# Substitutions in a minibinder against a Bacillus DUF2441 protein

The target was a DUF2441 domain-containing protein from Bacillus.

Target sequence: MGIFYHVSSIKLDKGTILEPRYGDTINTHRYFRDTYSRFSQYLKESIFEDVRTNKFSSSPSRVKSIYLWQDLENAMKYKNKYNKSFIYEVVLEEPNLAKEFDMSWMDLTDFQYYDSIKEIADYYYSGKSVNEGSVNWGFYEDSGAKLEPIWETLYEGKVTVKRLVSGKNCRYHF

Starting binder sequence: SKEEEKFAKNLRKIEELLFFIQFLLDNYDFPKLSKETEKKKKKFKKIKKTPSTLKESKKMVKFLAKLFVELQQKKKDPRDDY

All structures and binding effects described here were computed rather than measured.

## V69K

The starting design served as the first template, the design to be modified and compared against. In its third helix, lysine replaced Val69, which lay against the target's Tyr140 and Ser143. The complex was predicted to form far less readily. No reliable pose emerged, so the lysine's contacts were unknown, but a long, charged side chain probably suited this aromatic surface poorly.

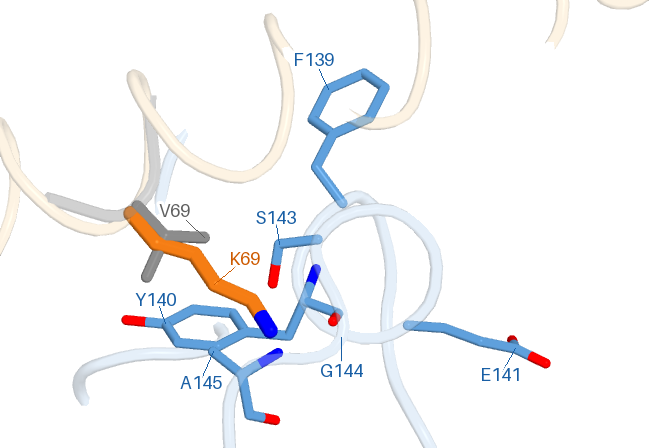
V69K overlaid on the template's pose near target Tyr140 and Ser143, with the old side chain gray, the new one orange and target residues blue. In every panel, a dashed line is a polar contact in that particular model; the text counts only contacts that most of the models share.

## K66W

This candidate put tryptophan in place of Lys66, a helix 3 residue resting on target Ser143. Predicted binding was worse than the template's. The indole only grazed Ser143, and the binder's Arg79 lost contact with target Tyr78. The extra bulk apparently found little to cover beside a small polar residue.

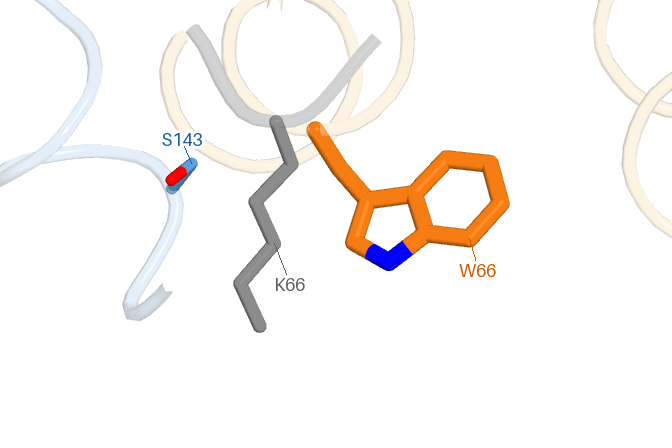
K66W beside target Ser143.

## K13N

In the binder's first helix, Lys13 touched target Phe139 and formed a salt bridge with target Asp142. Substituting asparagine made the modelled interaction weaker. Asn13 still met Phe139 but no longer reached Asp142, suggesting that the lysine's length and positive charge mattered.

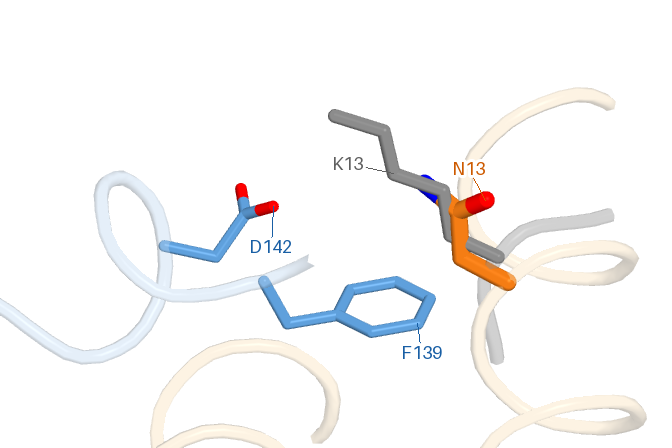
K13N with target Phe139 and Asp142.

## F20L

Leucine replaced Phe20 of helix 1, whose ring sat against the target's Phe111 and Phe139. The complex was expected to form about as readily as before, and the template was unchanged. Leu20 reached both rings, so a sizeable aliphatic side chain seemed an adequate stand-in for an aromatic one.

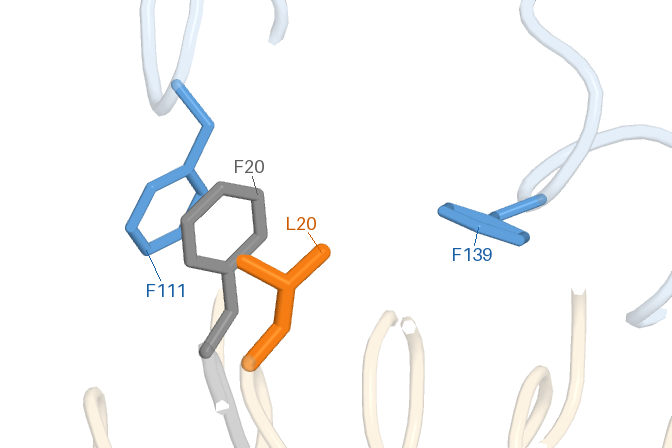
F20L with target Phe111 and Phe139.

## V69I

The binder's Val69, against target Tyr140 and Ser143, was this time changed to isoleucine. Computed binding was on par with the template's, and valine stayed. Ile69 kept Tyr140 and exchanged Ser143 for target Phe139. Taken with V69K, this suggested room for a little more bulk, provided it remained hydrophobic.

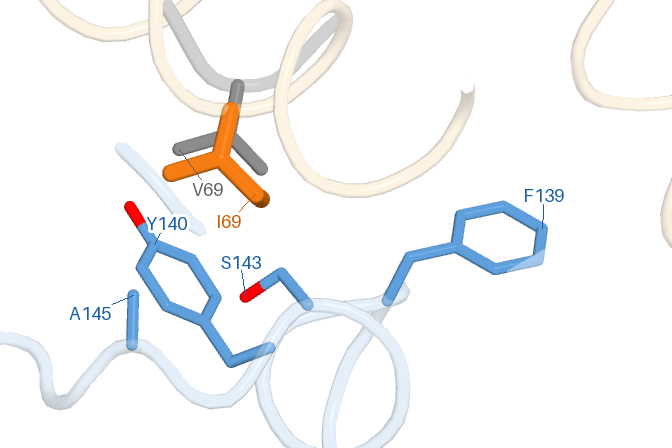
V69I among target Phe139, Tyr140, Ser143 and Ala145.

## F68V

Phe68, which spanned target Phe111 and Phe139 from helix 3, became valine. The substitution made the predicted interaction far weaker. Val68 reached only Phe139, and the binder's Leu24 also came off Phe111. Although binder Phe19 now touched that ring, the small valine probably left the hydrophobic center of the interface underfilled.

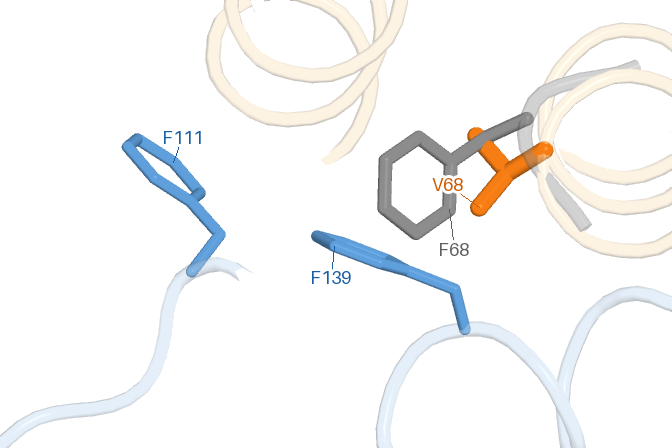
F68V with target Phe111 and Phe139.

## K13T

Threonine replaced the binder's Lys13, the neighbor of target Phe139 and charge partner of target Asp142. The modelled complex formed less readily. Like asparagine, threonine held on to Phe139 and lost Asp142, again implicating the salt bridge. New hydrogen bonds from the binder's C-terminal tail evidently did not compensate.

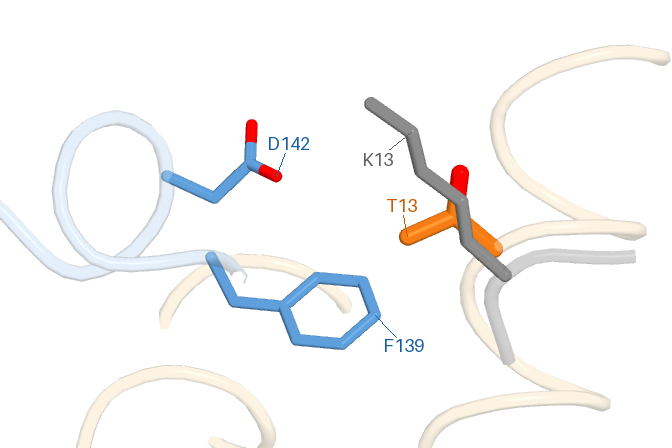
K13T with target Phe139 and Asp142.

## Q72N

Gln72 in helix 3 hydrogen-bonded to target Asp110 and the backbone of target Asp107; this candidate shortened it to asparagine. Predicted binding was better than the template's, and Q72N was carried forward. Asn72 kept both interactions and added a hydrogen bond to target Tyr140, while binder Gln73 settled against the same tyrosine. The shorter side chain probably placed its amide more favorably among these polar groups.

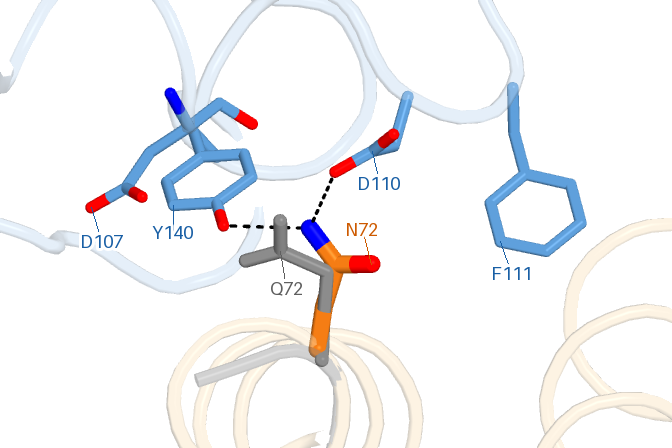
Q72N among target Asp107, Asp110, Phe111 and Tyr140.

## Q73E

In the new template, the adjacent Gln73 hydrogen-bonded to target Asp107 and leaned on target Tyr140. Changing it to glutamate made the computed interaction far weaker. Glu73 formed a salt bridge with target Lys81 and a hydrogen bond to Tyr140, but brought its negative charge close to Asp107, whose backbone lost its bond to binder Asn72. Repulsion likely outweighed the new ion pair.

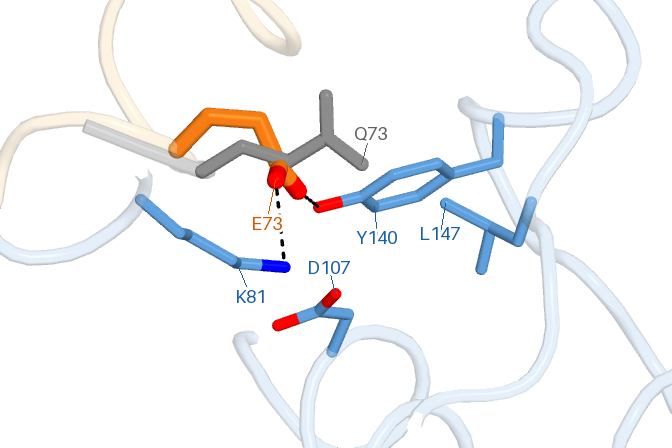
Q73E among target Lys81, Asp107, Tyr140 and Leu147.

## K40L

Leucine replaced Lys40 in the binder's second helix, a residue with no persistent target contact. The complex was predicted to form much less readily. Leu40 had no lasting partner on the target either, so the contacts did not explain the result. An effect on the binder's own fold was one possibility.

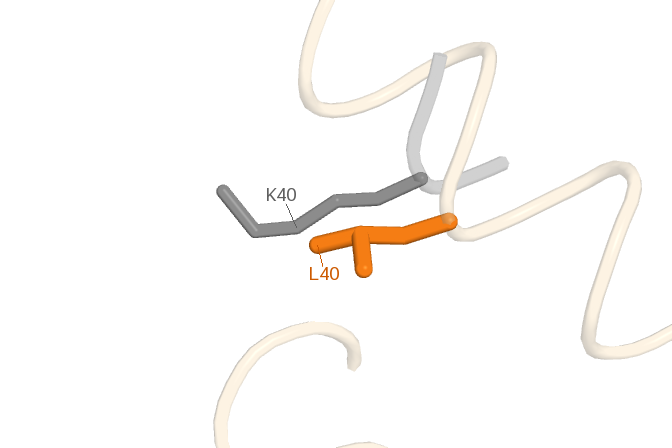
K40L, with no target residue near enough to be drawn.

## Y82Q

The binder's C-terminal Tyr82, lying across the target's His6, Ile10, Leu18 and Arg21, became glutamine. Modelled binding was about level with the template's, and tyrosine was retained. Gln82 made no stable contact with the target, which implied that the terminal ring contributed little despite its apparent packing, perhaps because the chain end was mobile.

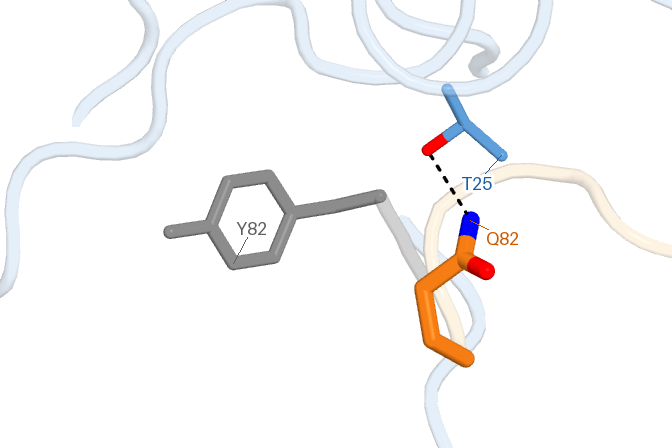
Y82Q near target Thr25, with the template overlaid on the candidate's pose.

## K13Y

This candidate placed tyrosine at binder position 13, where lysine touched target Phe139 and paired with target Asp142. Relative to the template, the predicted interaction was far weaker. Tyr13 touched both residues but could not form the salt bridge, so contact alone seemed insufficient. Binder Glu16 also left Phe139, and binder Asn72 lost its bond to the target's Asp107 backbone, hinting that the ring disturbed the wider fit.

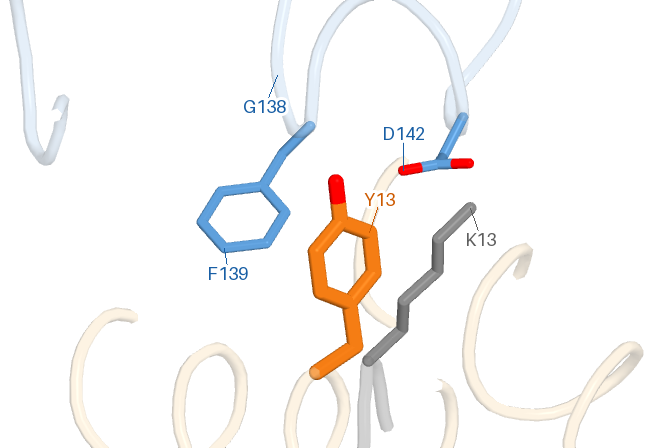
K13Y beside target Gly138, Phe139 and Asp142.

## F23N

Asparagine replaced Phe23 of helix 1, which rested on the target's Tyr36 and Phe111. The complex was expected to form more readily, and F23N joined Q72N in the template. Asn23 gave up the aromatic contacts and hydrogen-bonded to the side chain and backbone of target Ser37. In the binder's tail, Pro78 and Arg79 gained contact with target Tyr22 and Tyr78, respectively. An amide, able to both donate and accept hydrogen bonds, probably suited this polar rim better than a ring.

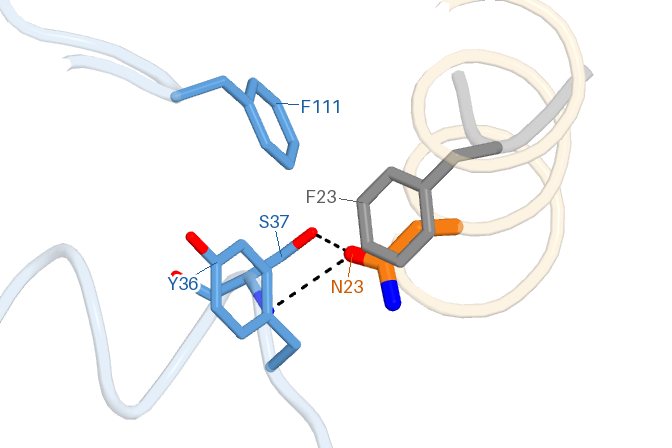
F23N with target Tyr36, Ser37 and Phe111.

## K62R

Lys62 in helix 3, which only brushed target Asp142 and Ser143, became arginine. Computed binding was comparable to the template's, and the substitution was not kept. Arg62 skimmed the same residues and target Gly144. Exchanging one positive side chain for another at so peripheral a site apparently mattered little.

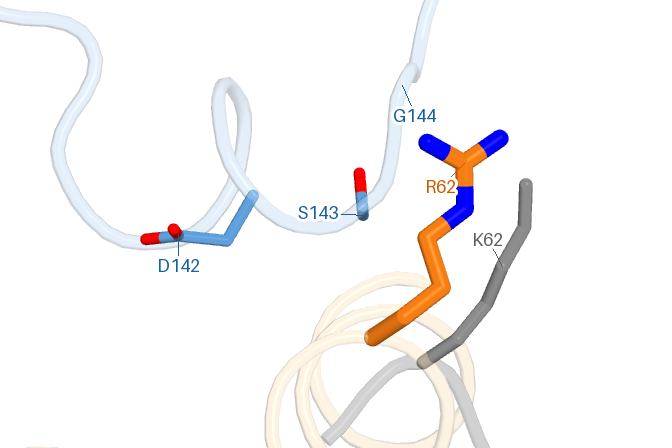
K62R near target Asp142, Ser143 and Gly144.

## K74E

At the end of helix 3, glutamate replaced Lys74, which hydrogen-bonded to the backbone of target Lys81. This made the modelled interaction much weaker. Glu74 found no regular partner, and the binder's Gln73 and Asp77 lost hydrogen bonds to target Asp107 and Lys84, respectively. A carboxylate cannot replace lysine as a donor, and losing that anchor may have loosened the junction between helix and tail.

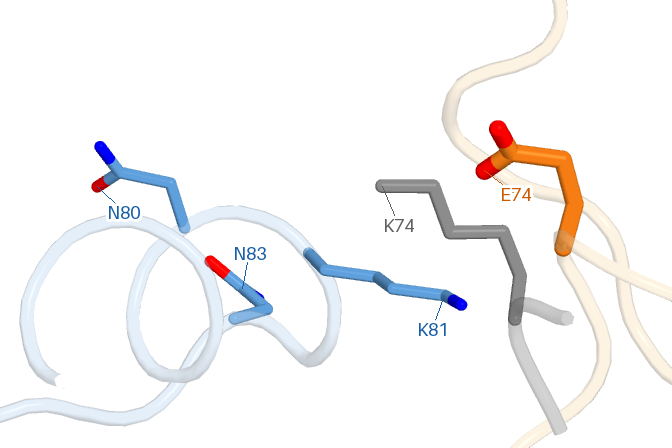
K74E near target Asn80, Lys81 and Asn83.

## A65R

Ala65 of helix 3, tucked against target Asp142 and Ser143, became arginine. The complex was predicted to form far less readily. Arg65 still touched Ser143 and hydrogen-bonded to the backbone of target Glu141, but binder Lys13 lost both target Phe139 and its salt bridge to Asp142. The long side chain most likely crowded that lysine out.

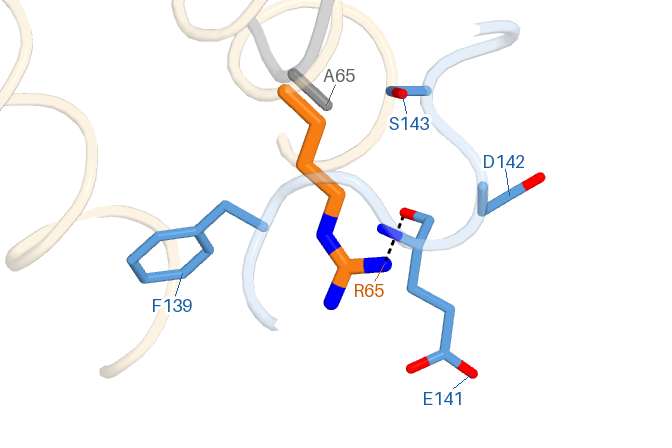
A65R among target Phe139, Glu141, Asp142 and Ser143.

## F23N/Q72N and what the target wants

The best design carried F23N/Q72N. Its predicted binding was far better than the starting design's, and its interface was modelled with confidence.

Final binder sequence: SKEEEKFAKNLRKIEELLFFIQNLLDNYDFPKLSKETEKKKKKFKKIKKTPSTLKESKKMVKFLAKLFVELNQKKKDPRDDY

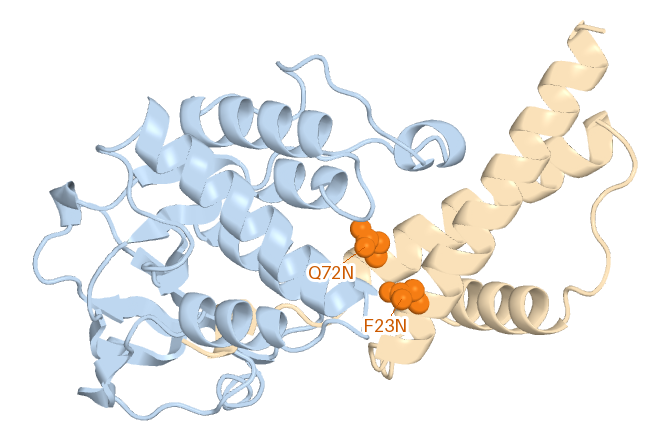
The whole final complex, with the target pale blue, the binder pale orange and the F23N/Q72N side chains as orange spheres.

The predictions favored hydrophobic cover for the target's Phe111, Phe139 and Tyr140. On the binder, that meant phenylalanine at 68, phenylalanine or leucine at 20, and valine or isoleucine at 69. Around this center they favored neutral amides: Asn23 facing target Ser37, Asn72 between target Asp110 and Tyr140, and Gln73 beside target Asp107. They also preferred lysine at 13, paired with target Asp142, and at 74, reaching the target's Lys81 backbone, with a small alanine at 65.

Binder positions 62 and 82 tolerated the substitutions tried, whereas Lys40 was best left alone despite lacking a target partner. The predictions disfavored acidic side chains at 73 and 74, lysine at 69, added bulk at 65 or 66, a small residue at 68, and loss of the positive charge at 13.